The target was a DUF3562 domain-containing protein, possibly just one domain of it.

Target sequence: MADRAREDEAIHGVVERLTDDLSATRSPAEVEAAVAKAHASFTGRPVREFVPVLVERKARALLSDSRAGQ

Starting nanobody, numbered sequentially along the chain: QVQLVESGGGLAQAGGSLRLSCAASGRTDNIVSSAWFRQPPGKEREFVAAGYRLLPVSYYADSVKGRFTISRDNAKNTVYLQMNSLKPEDTAVYYCAAARRVARRSEEEYDYWGQGTQVTVSS

Predicted structure:
């Protein structure tokens, strides 16, 4: 569906933005993994409009948390 | 560091199919992006398709959309290009490329390159 393609583009943008923002402390591979994990947690949501915003927030929290592994 | 080896090229008839493979070896755990580029005879190298280790999005050149599909088998460290409905203008040397960050259509974004495999499509 066109909405999923737009969502996937937005998720790509999230990875790009976070890779740049966190480059001092996180590798691009770590960022991709965190974003992919966050994105998967919203798979069952019927309303998708804000998924990219929620994914970015969740991935940023995962990547910024020195208590990783929770 | 990372070595990329393409295979699966050859001769096809117009309307036919080929599947290219790109096997990666070395330090592949940091590869985020994979792409296929091609160089038609007498022309500059051009973007074909890009995909990612974990992201579901794929990008395609307009000329191949709906006919070509990039895919990945992470267990084998191998990226594929399925080429259907081949046309003579698809004749080119096809190159596999990889990057340690998300990358799109620009050659300059890719860190590692294979040596290429010839695809020839006759009418």
């Amino acid at each position: 569906m066109a909405d999923r393609a737009r969502e996937d583009e937005a998720i790509h943008g999230v990875v790009e933005r976070l890779t740049d923002d966190l480059s001092a402390t996180r590798s691009p591979a770590e960022v991709e993994a965190a974003v992919a994990k966050a994105h998967a947690s919203f798979t069952g949501r019927p309303v998708r409009e804000f998924v990219p915003v929620l994914v970015e927030r969740k991935a940023r929290a995962l990547l910024s948390d020195s208590r990783a592994g929770q | 560091q990372v070595q990329l080896v393409e295979s699966g090229g050859g001769l096809a008839q117009a309307g036919g199919s080929l599947r290219l493979s790109c096997a990666a070896s070395g330090r592949t755990d940091n590869i985020v992006s994979s792409a296929w580029f091609r160089q038609p005879p007498g022309k500059e190298r051009e973007f074909v398709a890009a995909g990612y280790r974990l992201l579901p999005v794929s990008y395609y050149a307009d000329s191949v959309k709906g006919r070509f599909t990039i895919s990945r088998d992470n267990a084998k460290n191998t990226v594929y290009l399925q080429m259907n409905s081949l046309k003579p203008e698809d004749t080119a040397v096809y190159y596999c490329a990889a990057a340690r960050r998300v990358a799109r259509r620009s050659e300059e974004e890719y860190d590692y390159w294979g040596q290429g495999t010839q695809v020839t499509v006759s009418s």

All structures and changes in binding described here were computed from modelled interfaces, and none was measured.

The first mutant combined L to R at position 54, in CDR2, with R to M at position 100, in CDR3. Predicted binding was greatly reduced. The binder's L54 had packed against target E32, A33 and A36, with a backbone hydrogen bond to E32. Arginine kept that bond but lost A36, while position 100 only grazed target P28 before and after. A charged side chain may have suited the alanine patch poorly, though either swap could have been responsible. The starting design remained the current lead.

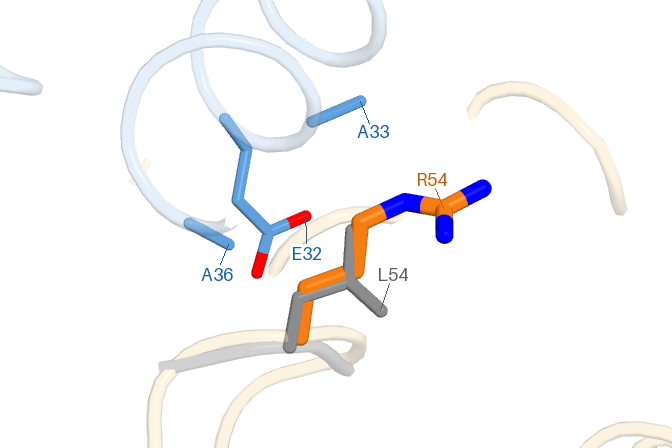
L to R at position 54 beside target E32, A33 and A36, with the old side chain gray, the new one orange and target residues blue. Throughout, dashed lines are the polar contacts of just the one model drawn; the discussion ignores those that don't recur across predictions.

Next came V to H at position 32, in CDR1, with V to L at position 57, in CDR2. Predicted binding was sharply reduced. In the current lead, binder V32 rested on target P28, A29 and E32, and binder V57 on target D8 and H12. The mutant could not be placed reliably, so the cost could not be traced to either swap.

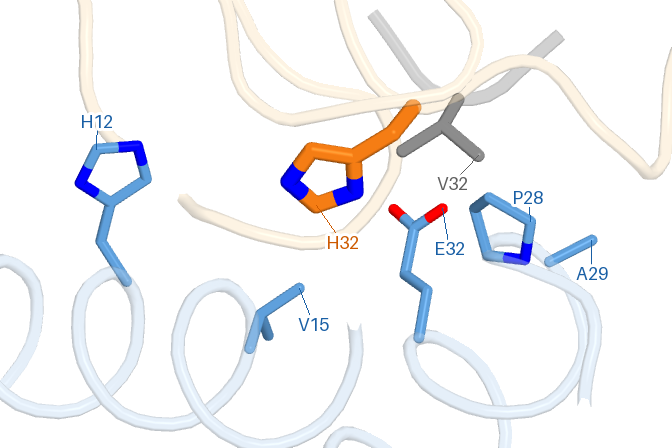
V to H at position 32, with target H12, V15, P28, A29 and E32.

R to W at position 100, made alone, reduced predicted binding. Like arginine, tryptophan merely brushed target P28, so the large ring found no new surface to cover. Elsewhere, binder L54 lost its contact with target A36.

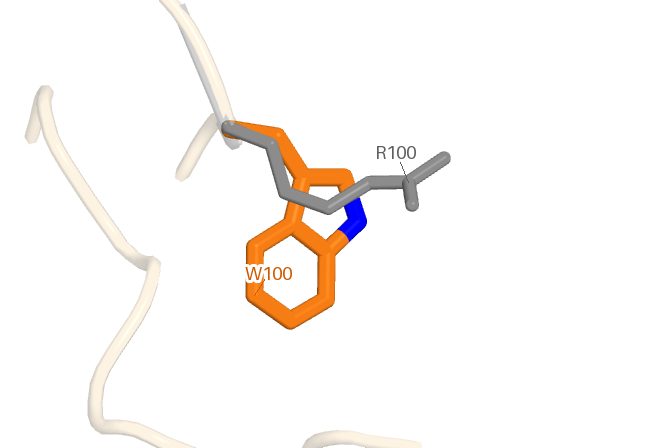
R to W at position 100, with no target residue near enough to be drawn.

With R to L at position 101, in CDR3, predicted binding was reduced. Both side chains packed on target P28. In CDR2, the binder's L55 left target V15 for V35 and A36, and its L54 lost A36. Removing a positive charge near a largely acidic target face may have mattered, but the contacts gave no clear explanation.

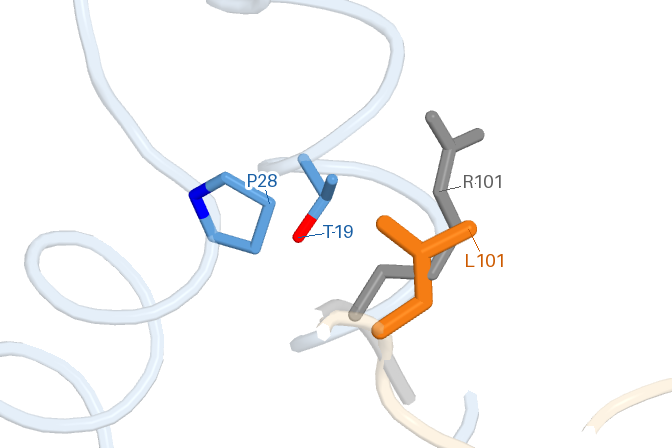
R to L at position 101, with target T19 and P28.

The swap of V to L at position 32 greatly reduced predicted binding. Leucine held on to target P28 and A29 but lost E32. CDR2 shifted too: binder L55 and P56 gained contacts around target V35, A36 and H39, while binder L54, L55 and V57 lost target A36, V15 and H12, respectively. The site seemed to have little room for a longer side chain.

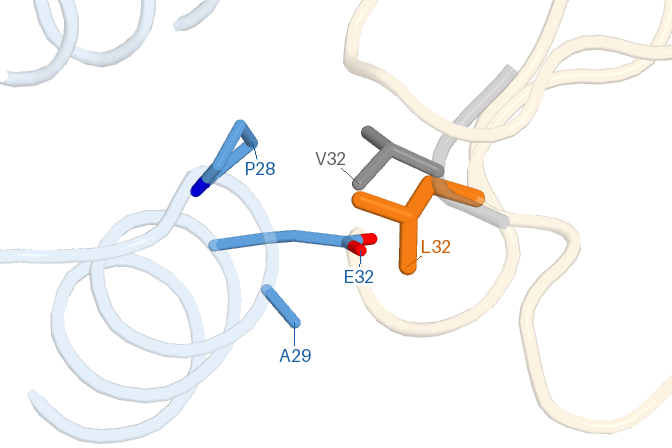
V to L at position 32, with target P28, A29 and E32.

Another mutant paired V to I at position 32 with P to L at position 56, in CDR2, and predicted binding was reduced. Isoleucine, branched near the backbone like valine, kept target P28, A29 and E32. Leucine hardly reached target D8, where proline had packed. Among other shifts, binder Y59 gained a hydrogen bond to the D8 backbone, while binder V57 and V102 lost target H12 and E16, respectively. Extra bulk at 32 or the loss of proline's rigidity could each have contributed.

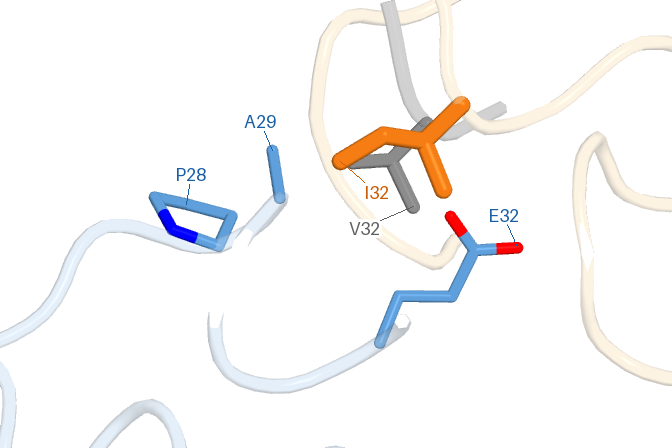
V to I at position 32, with target P28, A29 and E32.

For V to W at position 102, in CDR3, predicted binding was heavily reduced. Valine had sat against H12, V15 and E16 on a target helix. The model found no dependable placement for the mutant, which suggested that tryptophan was too bulky to lie there.

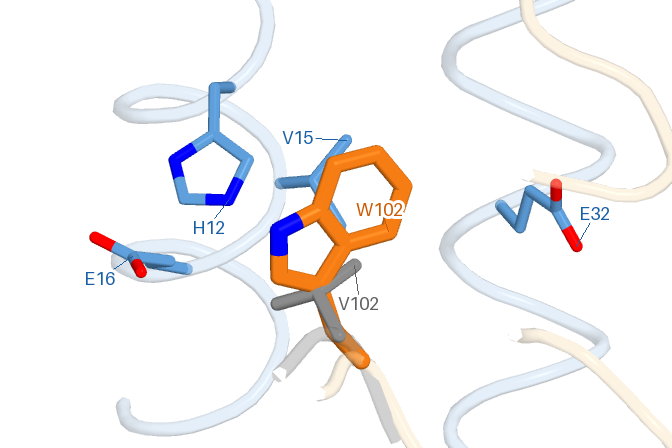
V to W at position 102, with target H12, V15, E16 and E32.

V to I at position 57 improved predicted binding. Valine had packed on target D8 and H12, whereas isoleucine packed on D8 and I11. Binder L55 also reached target I11, V35 and A36, giving up V15, while binder Y52 and L54 lost their packing on target H12 and A36, respectively. The move of L55 toward V35 and A36 had also occurred in poorer mutants, so the new hydrophobic contact with I11 was the likelier source of the gain. This mutant became the current lead.

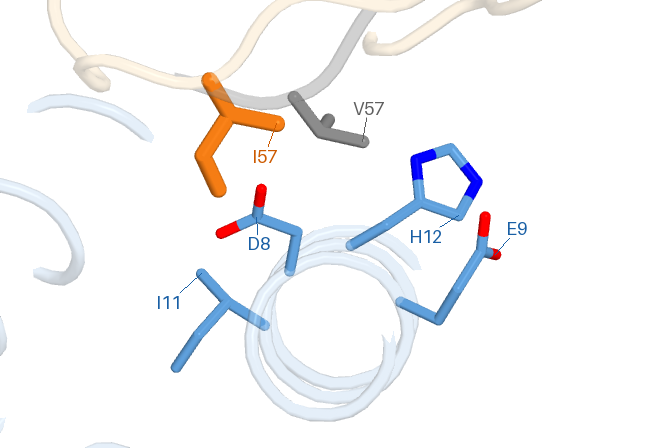
V to I at position 57, with target D8, E9, I11 and H12.

On that background, R to D at position 101 greatly reduced predicted binding. In the current lead, binder R101 formed a salt bridge with target D20 as well as packing on P28. No trustworthy pose emerged for the mutant. Aspartate would have faced D20 with a like charge, plausibly turning attraction into repulsion.

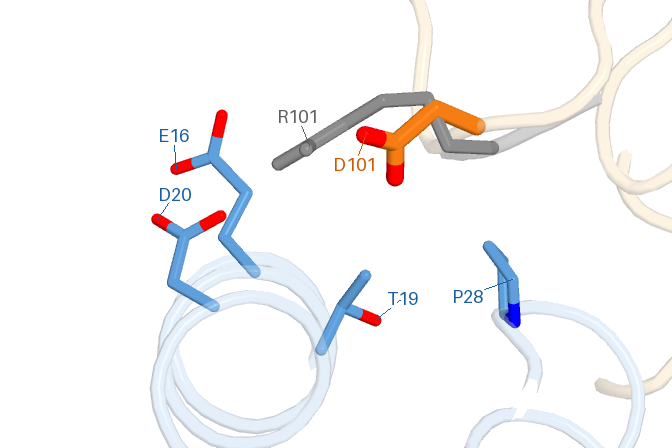
R to D at position 101, laid onto the earlier design's pose, with target E16, T19, D20 and P28.

When the swap was instead R to W at position 101, predicted binding was reduced. Tryptophan could not make the salt bridge to target D20 and only skimmed P28, and binder P56 lost a backbone hydrogen bond to target R4. Leucine, aspartate and tryptophan had all done worse than arginine, pointing to a preference for a long, positive side chain.

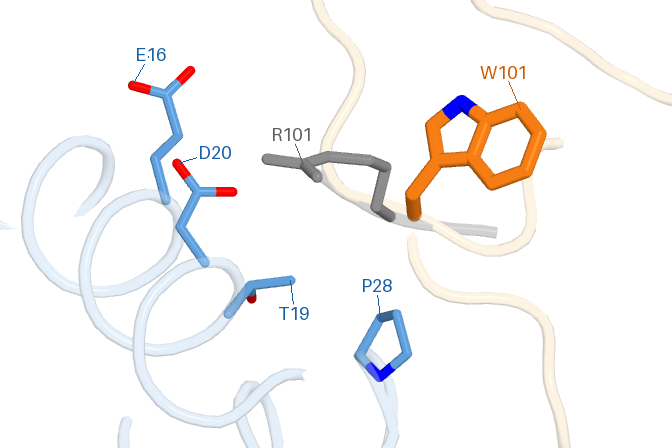
R to W at position 101, with target E16, T19, D20 and P28.

R to K at position 104, in CDR3, reduced predicted binding. Lysine preserved the salt bridge to target E9 and the packing on H12, but not arginine's hydrogen bond to H12. Also lost were the links from binder P56 to target R4, binder R101 to target D20, and binder V102 to target E16. Charge alone appeared insufficient, perhaps because arginine's broad guanidinium group can engage several partners at once.

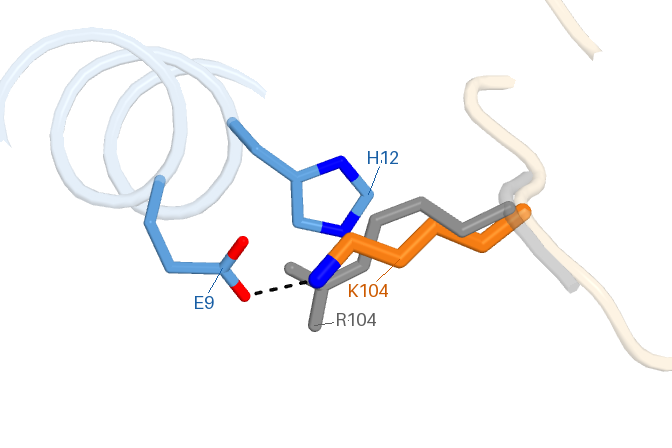
R to K at position 104, with target E9 and H12.

With S to Q at position 33, in CDR1, predicted binding was improved. Serine had made no lasting contact, and glutamine only grazed target H12. Elsewhere, binder Y52 gained packing on target V15 and E32, and binder P56 on target H39, although binder R101 lost its salt bridge to target D20 and binder V102 lost target H12. The benefit was probably indirect, with glutamine helping to seat CDR2. The mutant became the current lead, carrying both I57 and Q33.

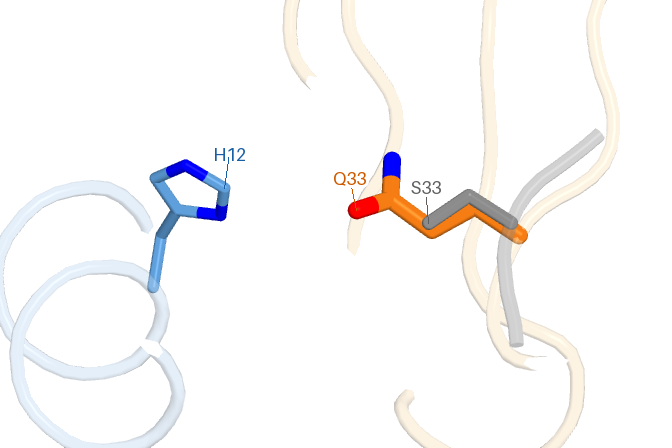
S to Q at position 33, with target H12.

Y to F at position 52, in CDR2, left predicted binding essentially unchanged. Removing the hydroxyl cost a hydrogen bond to target H12, but the ring packed on H12 while keeping V15 and E32, and binder V102 regained H12. Packing seemed to compensate for the lost bond. The current lead kept its tyrosine.

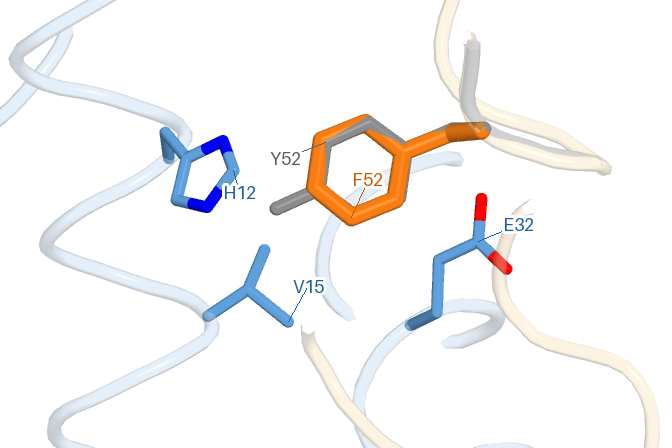
Y to F at position 52, with target H12, V15 and E32.

Combining D to A at position 29, in CDR1, with R to P at position 53, in CDR2, greatly reduced predicted binding. Before and after, these binder positions made only glancing contact with target A29 and E32, respectively. Binder V32 lost target E32 and binder Y59 lost its hydrogen bond to target H12, while binder I57 and A102's predecessor V102 gained target H12 and T19, respectively. Proline may have distorted CDR2, but neither swap was tested alone.

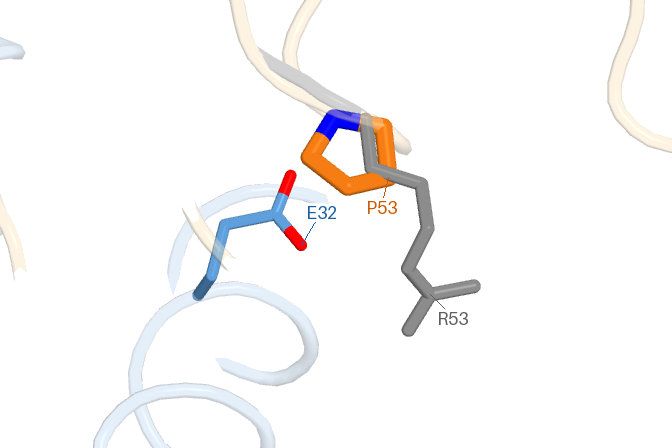
R to P at position 53, with target E32.

After V to K at position 32, predicted binding was sharply reduced. Valine's neighbors on the target, P28, A29 and E32, included a possible charge partner for lysine, yet the mutant had no reliable pose. Every replacement tried here was larger than valine, and all those mutants did worse, consistent with a tight site.

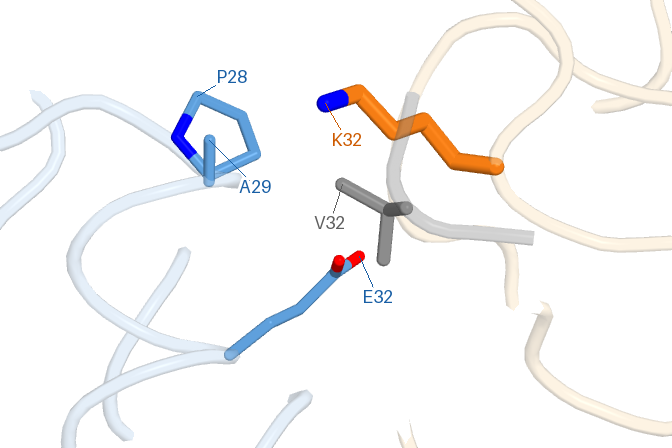
V to K at position 32, with target P28, A29 and E32.

Y to F at position 52 together with V to A at position 102 improved predicted binding. Phenylalanine packed on target H12 and E32, without tyrosine's hydrogen bond to H12 or its contact with V15. Alanine packed on target H12 and V15, where valine had touched V15 and E16. Binder R101 recovered its salt bridge to target D20, while binder R104 lost its hydrogen bond to H12. Since F52 alone had been neutral, the gain pointed to alanine, either by itself or in concert with F52. A smaller side chain may have let CDR3 settle against the helix, in keeping with the tryptophan result. Both swaps were kept.

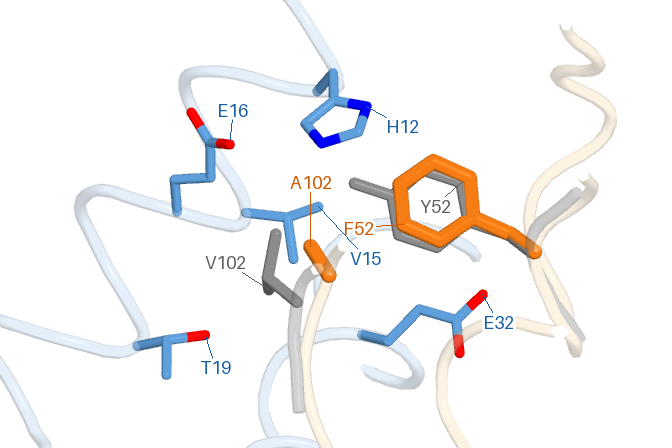
Y to F at position 52 and V to A at position 102, with target H12, V15, E16, T19 and E32.

That mutant was the best overall, differing from the start by Q33, F52, I57 and A102. Its predicted binding was greatly improved over the starting design, and its interface was modelled with confidence.

Final sequence: QVQLVESGGGLAQAGGSLRLSCAASGRTDNIVQSAWFRQPPGKEREFVAAGFRLLPISYYADSVKGRFTISRDNAKNTVYLQMNSLKPEDTAVYYCAAARRAARRSEEEYDYWGQGTQVTVSS

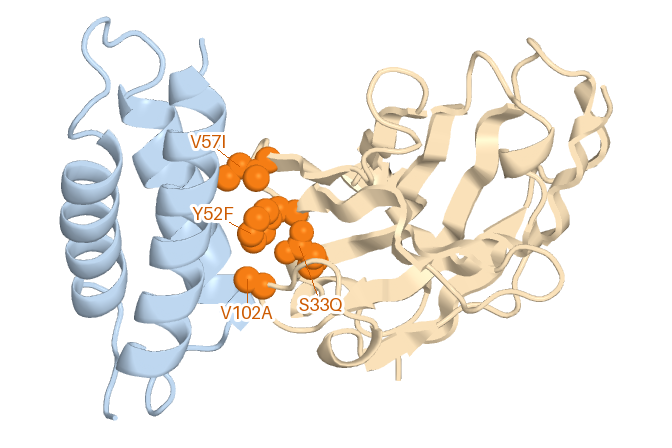
The final complex, with the target pale blue, the binder pale orange and the side chains that differ from the start as orange spheres.

Taken together, the predictions favored close-fitting nonpolar side chains against the target's helices, supported by arginines at its acidic residues. In CDR2, binder L54 and L55 covered the stretch from target E32 to H39 and made backbone hydrogen bonds to E32, P56 rested on target H39, and I57 joined L55 on target I11. Target H12 was a hub, met by the binder's aromatic residues at 52 and 59, with either F or Y acceptable at 52. In CDR3, the favored residues were arginine at 101 for target D20, arginine at 104 for target E9 and E16, and a small side chain at 102 for target H12 and V15. In CDR1, valine suited position 32, against target P28, A29 and E32, and glutamine at 33 seemed to help indirectly. The predictions argued against enlarging position 32 or 102 and against replacing the CDR3 arginines, above all with an acid at 101. On the weaker evidence of paired swaps, they also discouraged arginine at 54, proline at 53 and leucine at 56.